# Design review: a minibinder against a DUF4142 domain-containing protein

The target was a bacterial DUF4142 domain-containing protein.

Target sequence: MVLAAVLAASPAFAQEAKEVKEAPQKAKSEKPTDPQIADIALTAHNIDIARGKLALSKTKNSEVKQFAQQMVDDHSAGVKEAVALATRLGVKPEKNATSKSLQDGARKATARLKKESGAKFDRDYIDTEVQYHQAVIDAVKTALIPNAQNKDLKQLLTDAVPTLEGHLQHAKNVQAQLGAKAAK

Starting binder sequence: SVERKVDRVERKIKRAGRKIRKADAKGEKMDPEFVKRHKKGLLNLNLRIWQLKRKLKKAGADDPENKRLIARLDRLKAETKKLLRILLPNE

Predicted starting complex, target first:
């Protein structure tokens, strides 16, 4: 169902991200503080940097390589921005259940992706990235931005949304290309 | 040439910008299909900007002409950000 695809912003990454989603459901009952929001944002960036580097080491598909390189580049810039802000504000990123849940889900996805190669890896990596970015955009809009107390932190998160939406669109473009290539 | 491709991206952004600002100036709620179409278009233009910047950096990041084109692309990216905010002010 189309609605499930939107709510499935997690679900198939979500075989693993269903487990991640369940853990964030516990964390969603608690409003994150600014130090926790900073840690969640940094964790989300670092997950995708690592996944992009994995893809660069495994894929031979030029479209997947280009996407993975963008993930490494853009999320690395995002880490630098978030660290600079946290430093300026004297905010120490604080570990939390949501960050741990994201890391646990990422570890499971990495284990799955490492066992795959060729077209299966390419499809699974890109599908994972579509779902991951959908889930991250939703969380940023519904949980992080509304609860950010510091104006600069709120603005940093707000400014990240177009970048994340651009990543999602790029992932969908590659996903379509992989589908067309498979049909040949 | 890369410069011709940058020129084309710039023209597309300017065209979209005129349409978006004209719609915004009416003060009316924008047609959802107009918003959806232009959002997708701007996001794809941002991807094209990223691709061109990467190509220029690989060709020689220290080359003065490449630096000039990269700076143009950075300004174009900033323009797309402004246009996206006009399209989606309440999201």
């Amino acid at each position: 169902m189309v609605l499930a695809a939107v709510l499935a912003a997690s679900p198939a990454f979500a075989q693993e991200a269903k487990e991640v989603k369940e853990a964030p459901q516990k964390a969603k009952s608690e409003k994150p503080t600014d130090p926790q929001i900073a840690d969640i944002a940094l964790t989300a960036h670092n997950i995708d940097i690592a996944r992009g580097k994995l893809a660069l080491s495994k894929t031979k598909n030029s479209e997947v390589k280009q996407f993975a390189q963008q993930m490494v580049d853009d999320h690395s810039a995002g880490v630098k921005e978030a660290v600079a802000l946290a430093t300026r504000l004297g905010v120490k990123p604080e570990k939390n259940a949501t960050s741990k849940s994201l890391q646990d889900g990422a570890r499971k996805a990495t284990a799955r992706l490492k066992k795959e190669s060729g077209a299966k890896f390419d499809r699974d990596y890109i599908d994972t990235e579509v779902q991951y970015h959908q889930a991250v955009i939703d969380a940023v809009k519904t949980a992080l931005i509304p609860n950010a107390q510091n104006k600069d932190l709120k603005q940093l998160l707000t400014d990240a949304v177009p970048t994340l939406e651009g990543h999602l669109q790029h992932a969908k473009n590659v996903q379509a290309q992989l589908g067309a290539k498979a049909a040949k | 040439s890369v410069e011709r491709k940058v020129d084309r991206v710039e023209r597309k952004i300017k065209r979209a910008g005129r349409k978006i600002r004209k719609a915004d100036a009416k003060g009316e709620k924008m047609d959802p299909e107009f918003v959806k179409r232009h959002k997708k278009g701007l996001l794809n233009l941002n991807l094209r900007i990223w691709q061109l910047k990467r190509k220029l950096k690989k060709a020689g990041a220290d080359d003065p002409e490449n630096k000039r084109l990269i700076a143009r692309l950075d300004r174009l990216k900033a323009e797309t950000k402004k246009l996206l905010r006009i399209l989606l002010p309440n999201e």

All structures and binding outcomes here were predicted by computation, and none was measured in an assay.

## The face of binder helix 2

Trial 1 introduced Lys39Asn and Gln51His into the binder, and binding was expected to fall sharply relative to the starting design, which served as the first reference. Both positions lay on helix 2, where Lys39 had formed a salt bridge with target Glu165, and Gln51 had hydrogen-bonded to and rested against target Gln66. Asparagine is too short and lacks the charge to reproduce that bridge, while histidine puts its polar atoms on a rigid ring. The variant could not be placed reliably on the target, so its contacts were unknown and neither substitution could be singled out.

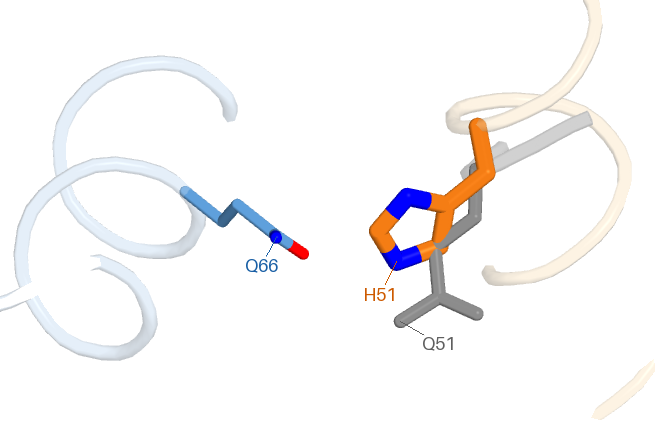
Gln51His beside target Gln66, with the old side chain in gray, the new one in orange and the target residue in blue. These views use one predicted model apiece and draw its polar contacts as dashes; the description keeps to bonds found in a majority of the models.

Trial 2 paired Lys39Glu with Arg54Leu, which amounted to a large loss for predicted binding. Again no dependable pose emerged. The first substitution put a negative charge where the lysine had met target Glu165, plausibly turning attraction into repulsion. The second replaced a long, charged helix 2 side chain that had leaned on target Gln69 with a shorter hydrocarbon. Either could have been responsible, and the starting design remained the reference.

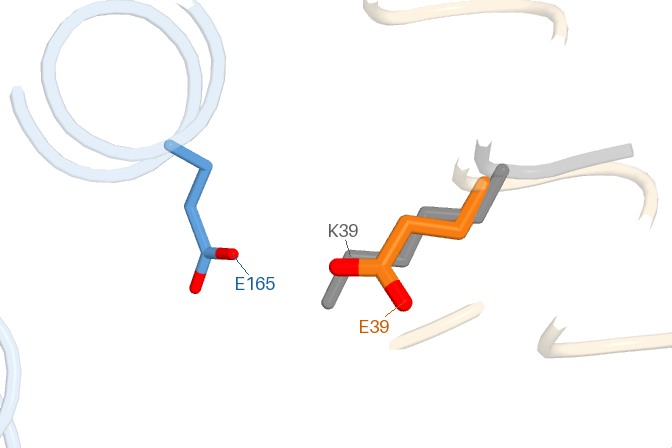
Lys39Glu beside target Glu165.

In trial 3, the variant with Leu43Phe and Arg54Lys behaved in the model as a weaker binder than the reference. Leu43, on helix 2, had sat against target Glu165 and Gln169, and the phenylalanine kept those contacts while adding Gly166. Lys54 gave up the arginine's packing on target Gln69 and formed a salt bridge with target Asp73. These apparently useful contacts did not explain the decline. The aromatic ring may have fitted less well than leucine, but its effect was not isolated, and both substitutions were dropped.

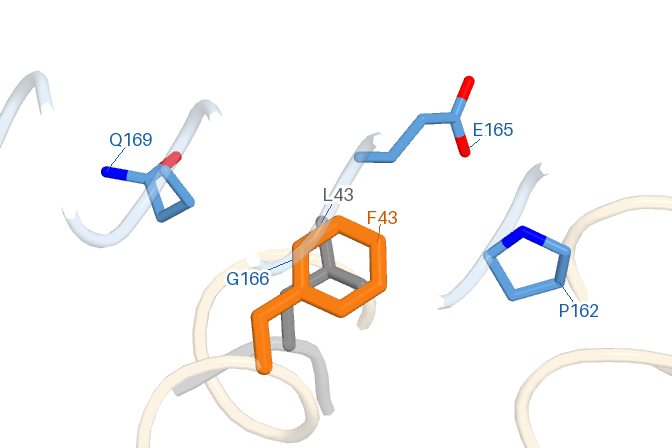
Leu43Phe with target Pro162, Glu165, Gly166 and Gln169.

With Leu47Tyr and Arg54Glu in trial 4, binding was expected to drop far below that of the reference. Leu47, midway along helix 2, had packed against target His170, and Arg54 against target Gln69. The model found no trustworthy arrangement for this variant, leaving only inference. Tyrosine may have been too bulky for the leucine's place, and a glutamate at binder position 54 could have been repelled by target Asp73. Neither was kept.

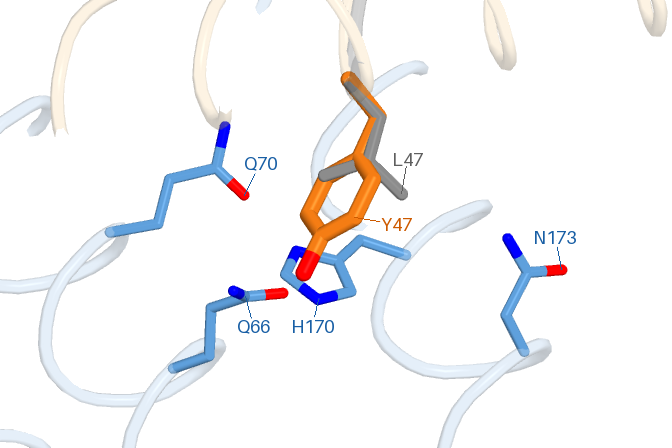
Leu47Tyr, with the variant laid onto the earlier design's pose, near target Gln66, Gln70, His170 and Asn173.

## The contacts at target Pro162 and Gln70

Trial 5 made the single substitution Asn46Arg, a large gain for predicted binding. Asn46, on helix 2, had made no lasting contact with the target, whereas the longer arginine just grazed target Pro162 and Thr163. Such light contact hardly accounted for so large an effect, although the effect clearly belonged to this substitution. Arginine can lay its aliphatic stem against a proline ring while offering hydrogen bonds at its tip, and its charge may have suited the acidic residues of this target surface. The variant became the reference.

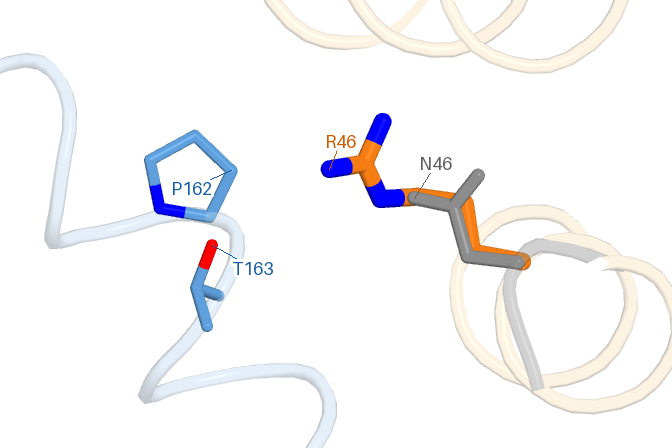
Asn46Arg with target Pro162 and Thr163.

In trial 6, the variant carrying Lys81Thr and Leu84Tyr was modelled as an improved binder. Both substitutions lay on helix 3. Thr81 gave up the lysine's salt bridge with target Asp159 and made no persistent contact in this model. Leu84 had not engaged the target steadily, but Tyr84 reached target Pro162. Aromatic rings pack well against proline, which made the tyrosine a plausible source of the gain, though the pair was not separated. The Lys81 bridge was evidently dispensable in this combination, and both substitutions passed into the new reference.

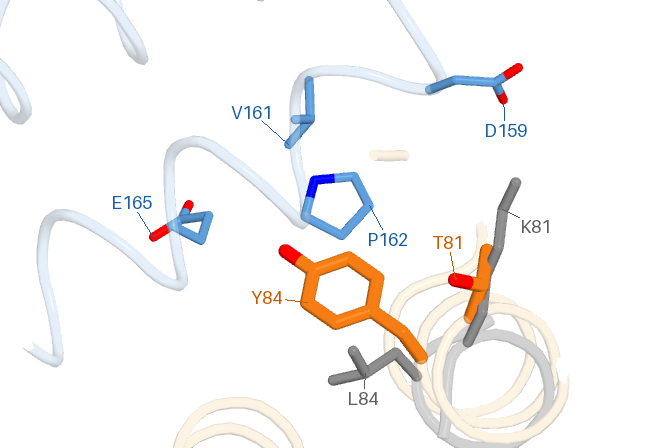
Leu84Tyr and Lys81Thr with target Asp159, Val161, Pro162 and Glu165.

Once Trp50Val and Tyr84Ile were introduced in trial 7, binding was expected to decrease steeply, and the reference stood. Trp50, on helix 2, had spread across target Gln66, Gln69 and Gln70, while Tyr84 had covered target Pro162. No credible complex was obtained for the variant. Both substitutions traded a broad ring for a small, beta-branched side chain, which probably could not span the same surface and is less favorable in a helix. The loss could not be divided between them.

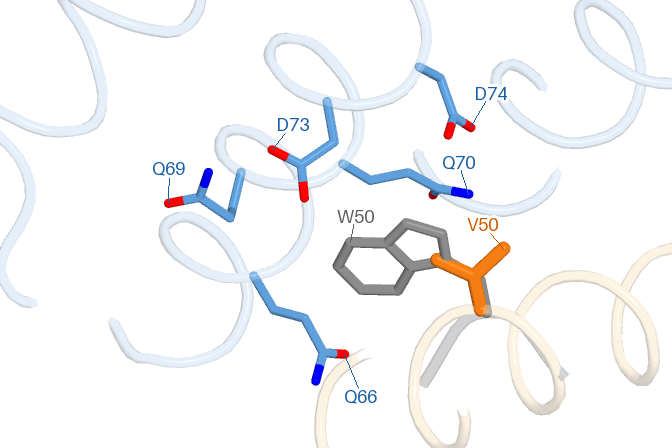
Trp50Val, with the variant laid onto the earlier design's pose, near target Gln66, Gln69, Gln70, Asp73 and Asp74.

## Binder helix 1, the start of helix 2 and the following loop

Trial 8 combined Lys36Glu with Ala61Pro and was essentially a non-event for predicted binding. Neither position 36 on helix 2 nor position 61 in the loop held a contact with the target, before or after. Elsewhere, binder Leu43 and Arg46 settled onto target Pro162 and binder Tyr84 onto target Val161, while binder Asn44 lost its hydrogen bond to target Asn173. These shifts brought no net advantage, and the pair was not adopted.

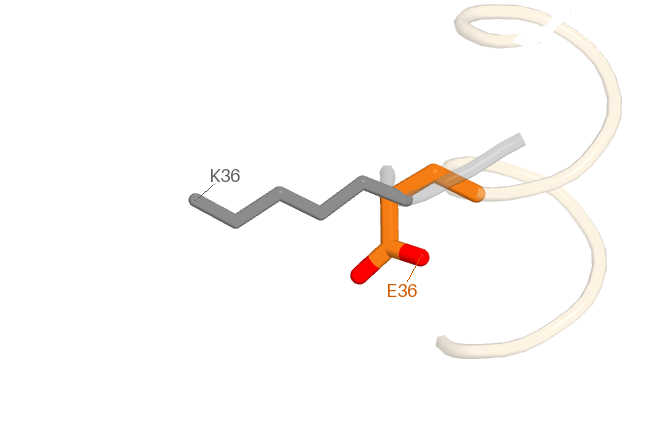
Lys36Glu, with no target residue close enough to be drawn.

In trial 9, the Asp24Glu variant behaved in the prediction as roughly equivalent to the reference, which was retained. This position lay on helix 1, and neither side chain engaged the target. Lengthening an acidic residue by a methylene group away from the interface presumably altered little that the target could sense.

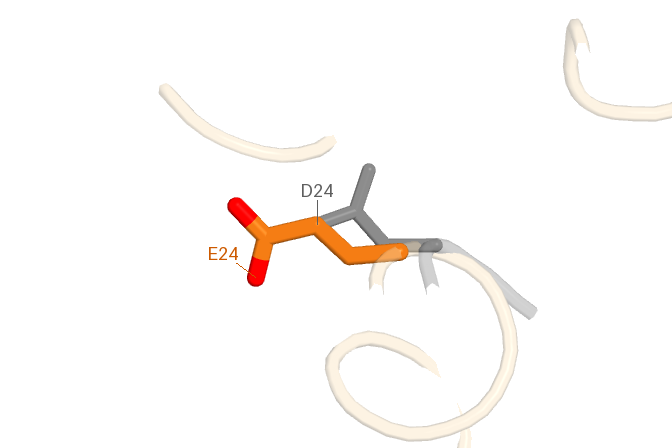
Asp24Glu, with no target residue near enough to appear.

With His38Gln and Ala61Pro in trial 10, binding was expected to increase relative to the reference. Neither the helix 2 position nor the loop position made steady target contact in either form, but the interface shifted. Binder Leu43 and Arg46 gained packing on target Pro162, and binder Asn44 moved its hydrogen bond from target Asn173 to Gln169. Binder Lys40 came away from target Gln169, and binder Gln51 stopped packing on target Gln66, though it kept its hydrogen bond.

The benefit was probably indirect, perhaps through a change in how the binder's helices sat. Ala61Pro and the added Pro162 packing had also appeared in trial 8 without a gain. That pointed toward His38Gln or the combination, but did not settle the matter, because Lys36Glu might have masked a benefit from the proline. His38Gln and Ala61Pro were both carried into the new reference.

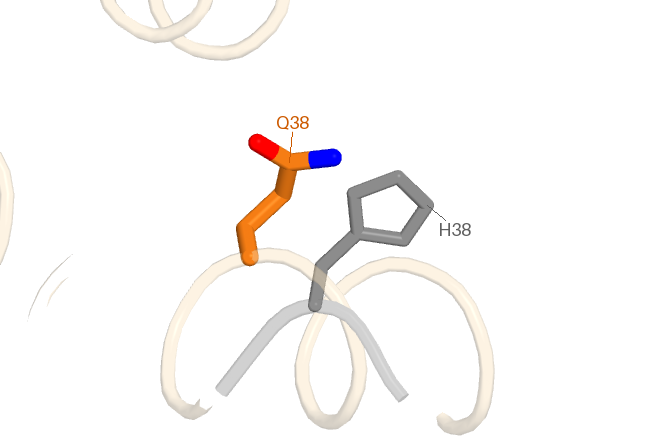
His38Gln, with no target residue close enough to be shown.

## The binder's C-terminus and the contacts of helices 2 and 3

Trial 11 tested Arg54Tyr with Glu91Tyr, a pairing that made little difference to predicted binding. In the reference, Arg54 both packed on target Gln69 and formed a salt bridge with target Asp73, and Tyr54 kept only the packing. Glu91, the binder's C-terminal residue, had bridged to target Lys141 while lying close to the like charge of target Glu165. Tyr91 instead rested against target Lys141, Ile145 and Thr158. Binder Lys39 also lost its bridge to Glu165. New packing and relief of repulsion may have offset the lost ion pairs, and the reference was unchanged.

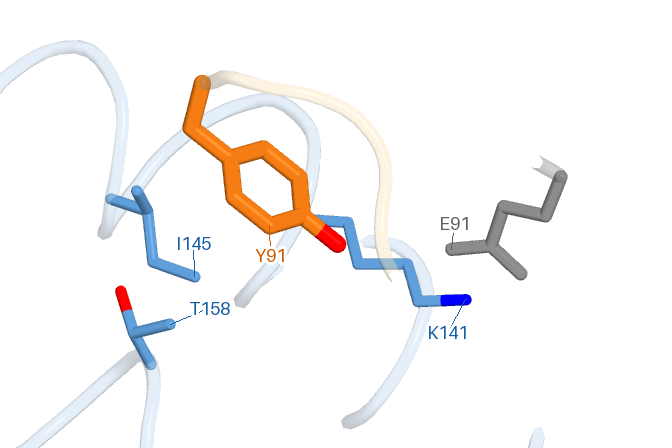
Glu91Tyr, with the old binder laid onto the new pose, beside target Lys141, Ile145 and Thr158.

In trial 12, the variant with Leu43Val and Arg46His was modelled as a severely compromised binder and was set aside. Leu43 had by then nestled against target Pro162, Glu165, Gly166 and Gln169, whereas the shorter valine reached only Glu165. His46 stayed on target Pro162 but lacked the arginine's hydrogen bond to target Thr163. Although binder Tyr84 gained packing on target Val161, the bonds from binder Lys39, Asn44 and Trp50 to target Glu165, Gln169 and Asp73, respectively, all disappeared. Shortening these neighboring side chains appeared to loosen much of helix 2.

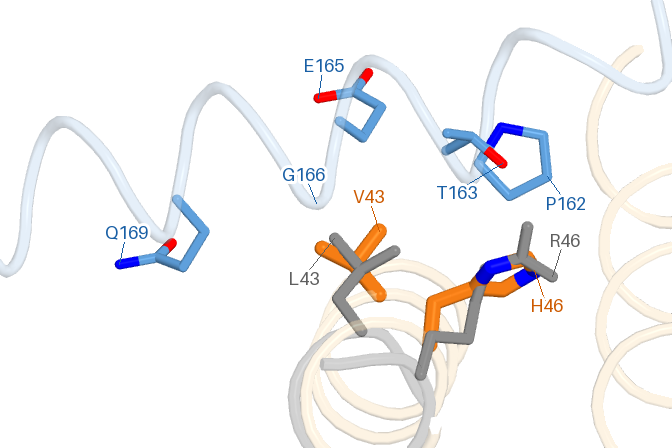
Leu43Val and Arg46His with target Pro162, Thr163, Glu165, Gly166 and Gln169.

When trial 13 introduced Leu43Ile and Leu88Met, binding was expected to fall well short of the reference. Like valine, Ile43 contacted only target Glu165. On helix 3, Met88 packed against target Thr158 and Val161, which the leucine had only brushed. The Lys39 salt bridge and Asn44 hydrogen bond from the binder were lost again, as was the packing of binder Tyr84 on Glu165. Isoleucine has the same mass as leucine but branches nearer the backbone, so the repeated pattern suggested that shape mattered at position 43. A contribution from Met88 could not be excluded, and neither substitution was retained.

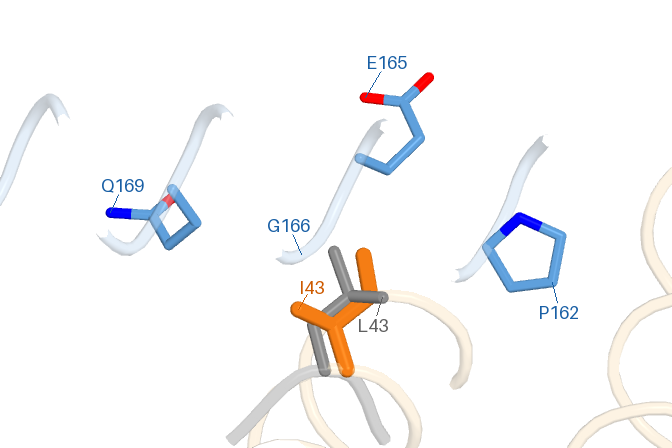
Leu43Ile with target Pro162, Glu165, Gly166 and Gln169.

Trial 14 brought back Lys39Glu, this time with Arg85Lys, and the result was a heavy loss for predicted binding. Lys39 had bridged to target Glu165 despite the nearby positive charge of target Lys141, while Glu39 faced Glu165 with a like charge. On helix 3, Lys85 preserved the arginine's salt bridge to target Asp159. Binder Gln51 and Glu91 gained packing on target Gln66 and Lys141, respectively. However, binder Trp50 and Tyr84 lost their hydrogen bonds to target Asp73 and Glu165, and binder Thr81 lost the packing it had acquired on Asp159. The charge reversal seemed the likelier cause, consistent with trial 2, although it was never tested alone. The reference stayed in place.

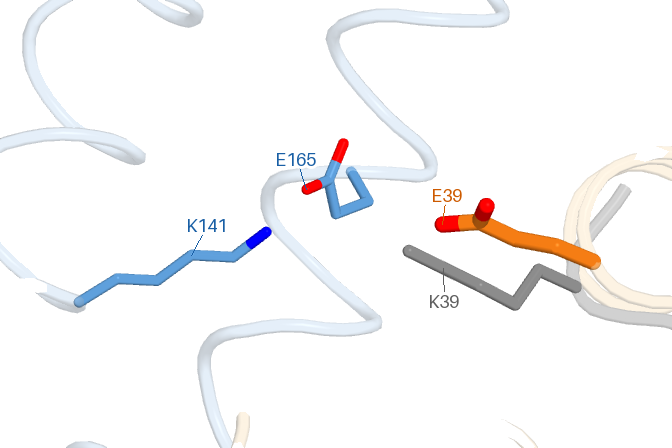
Lys39Glu with target Lys141 and Glu165.

In trial 15, the Gln51Arg variant behaved in the model much like the reference and did not replace it. Arg51 kept the glutamine's hydrogen bond to target Gln66 and added packing against the same residue. This position seemed able to accept either long, flexible hydrogen-bond donor, with no evident reward for the extra contact or charge.

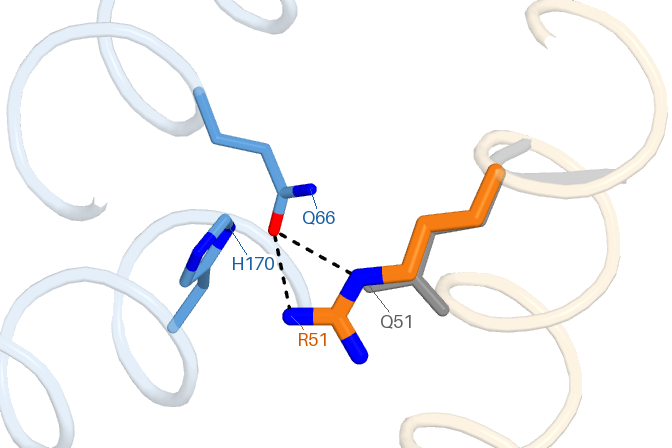
Gln51Arg with target Gln66 and His170.

With Arg46Lys and Arg54Asn in trial 16, binding was expected to decline markedly, and the variant was not adopted. Lys46 retained the packing on target Pro162 but not the hydrogen bond to target Thr163. Asn54 lost both the packing on target Gln69 and the salt bridge, making only glancing contact with target Asp73. Binder Tyr84 also stopped packing on target Glu165. Positive charge at position 46 may not have been enough without arginine's reach and hydrogen-bonding geometry, but the shortening at position 54 could equally have contributed.

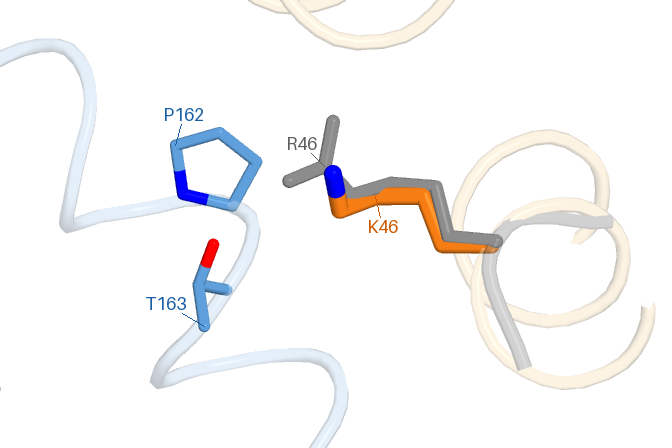
Arg46Lys with target Pro162 and Thr163.

## The resulting interface

The best design was the reference established in trial 10, carrying His38Gln, Asn46Arg, Ala61Pro, Lys81Thr and Leu84Tyr. It was predicted to bind far better than the starting design, and its interface was modelled with confidence.

Final binder sequence: SVERKVDRVERKIKRAGRKIRKADAKGEKMDPEFVKRQKKGLLNLRLRIWQLKRKLKKAGPDDPENKRLIARLDRLKAETTKLYRILLPNE

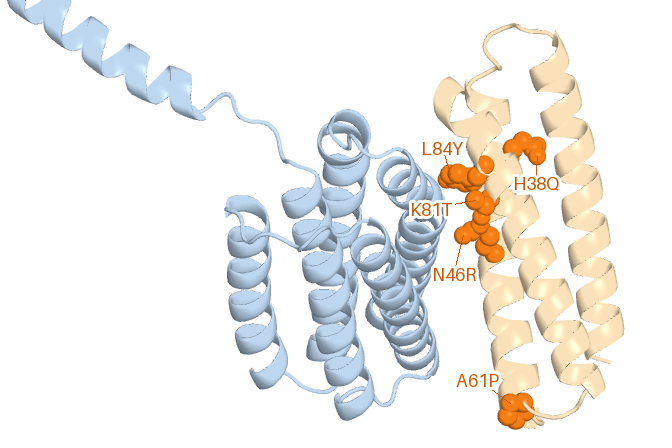
The whole final complex, with the target in pale blue, the binder in pale orange and the side chains that differ from the start as orange spheres.

The predictions favored a binder that closely covered the target's helical surface from Pro162 to His170. Arginine at binder position 46, packing on target Pro162 and bonding to Thr163, had the clearest support, since it alone produced a large predicted gain. Beside it, the favored binder residues were leucine at 43 against target Gly166 and its neighbors, leucine at 47 against His170, and tyrosine at 84 against Pro162 and Glu165. The broad ring of binder Trp50 covered target Gln66, Gln69, Gln70 and Asp73, while binder Asn44 and Gln51 supplied hydrogen bonds to target Gln169 and Gln66.

Positive side chains at binder positions 39, 54 and 85 complemented target Glu165, Asp73 and Asp159, although not every salt bridge was needed. The model tolerated arginine at 51, tyrosines at 54 and 91 together, and glutamate at 24. It disfavored variants with an acid at binder position 39 or 54, a beta-branched or aromatic residue at 43, tyrosine at 47, histidine or lysine at 46, or small residues replacing the rings at 50 and 84. Each of those warnings came from paired substitutions, so they remained inferences about the individual positions.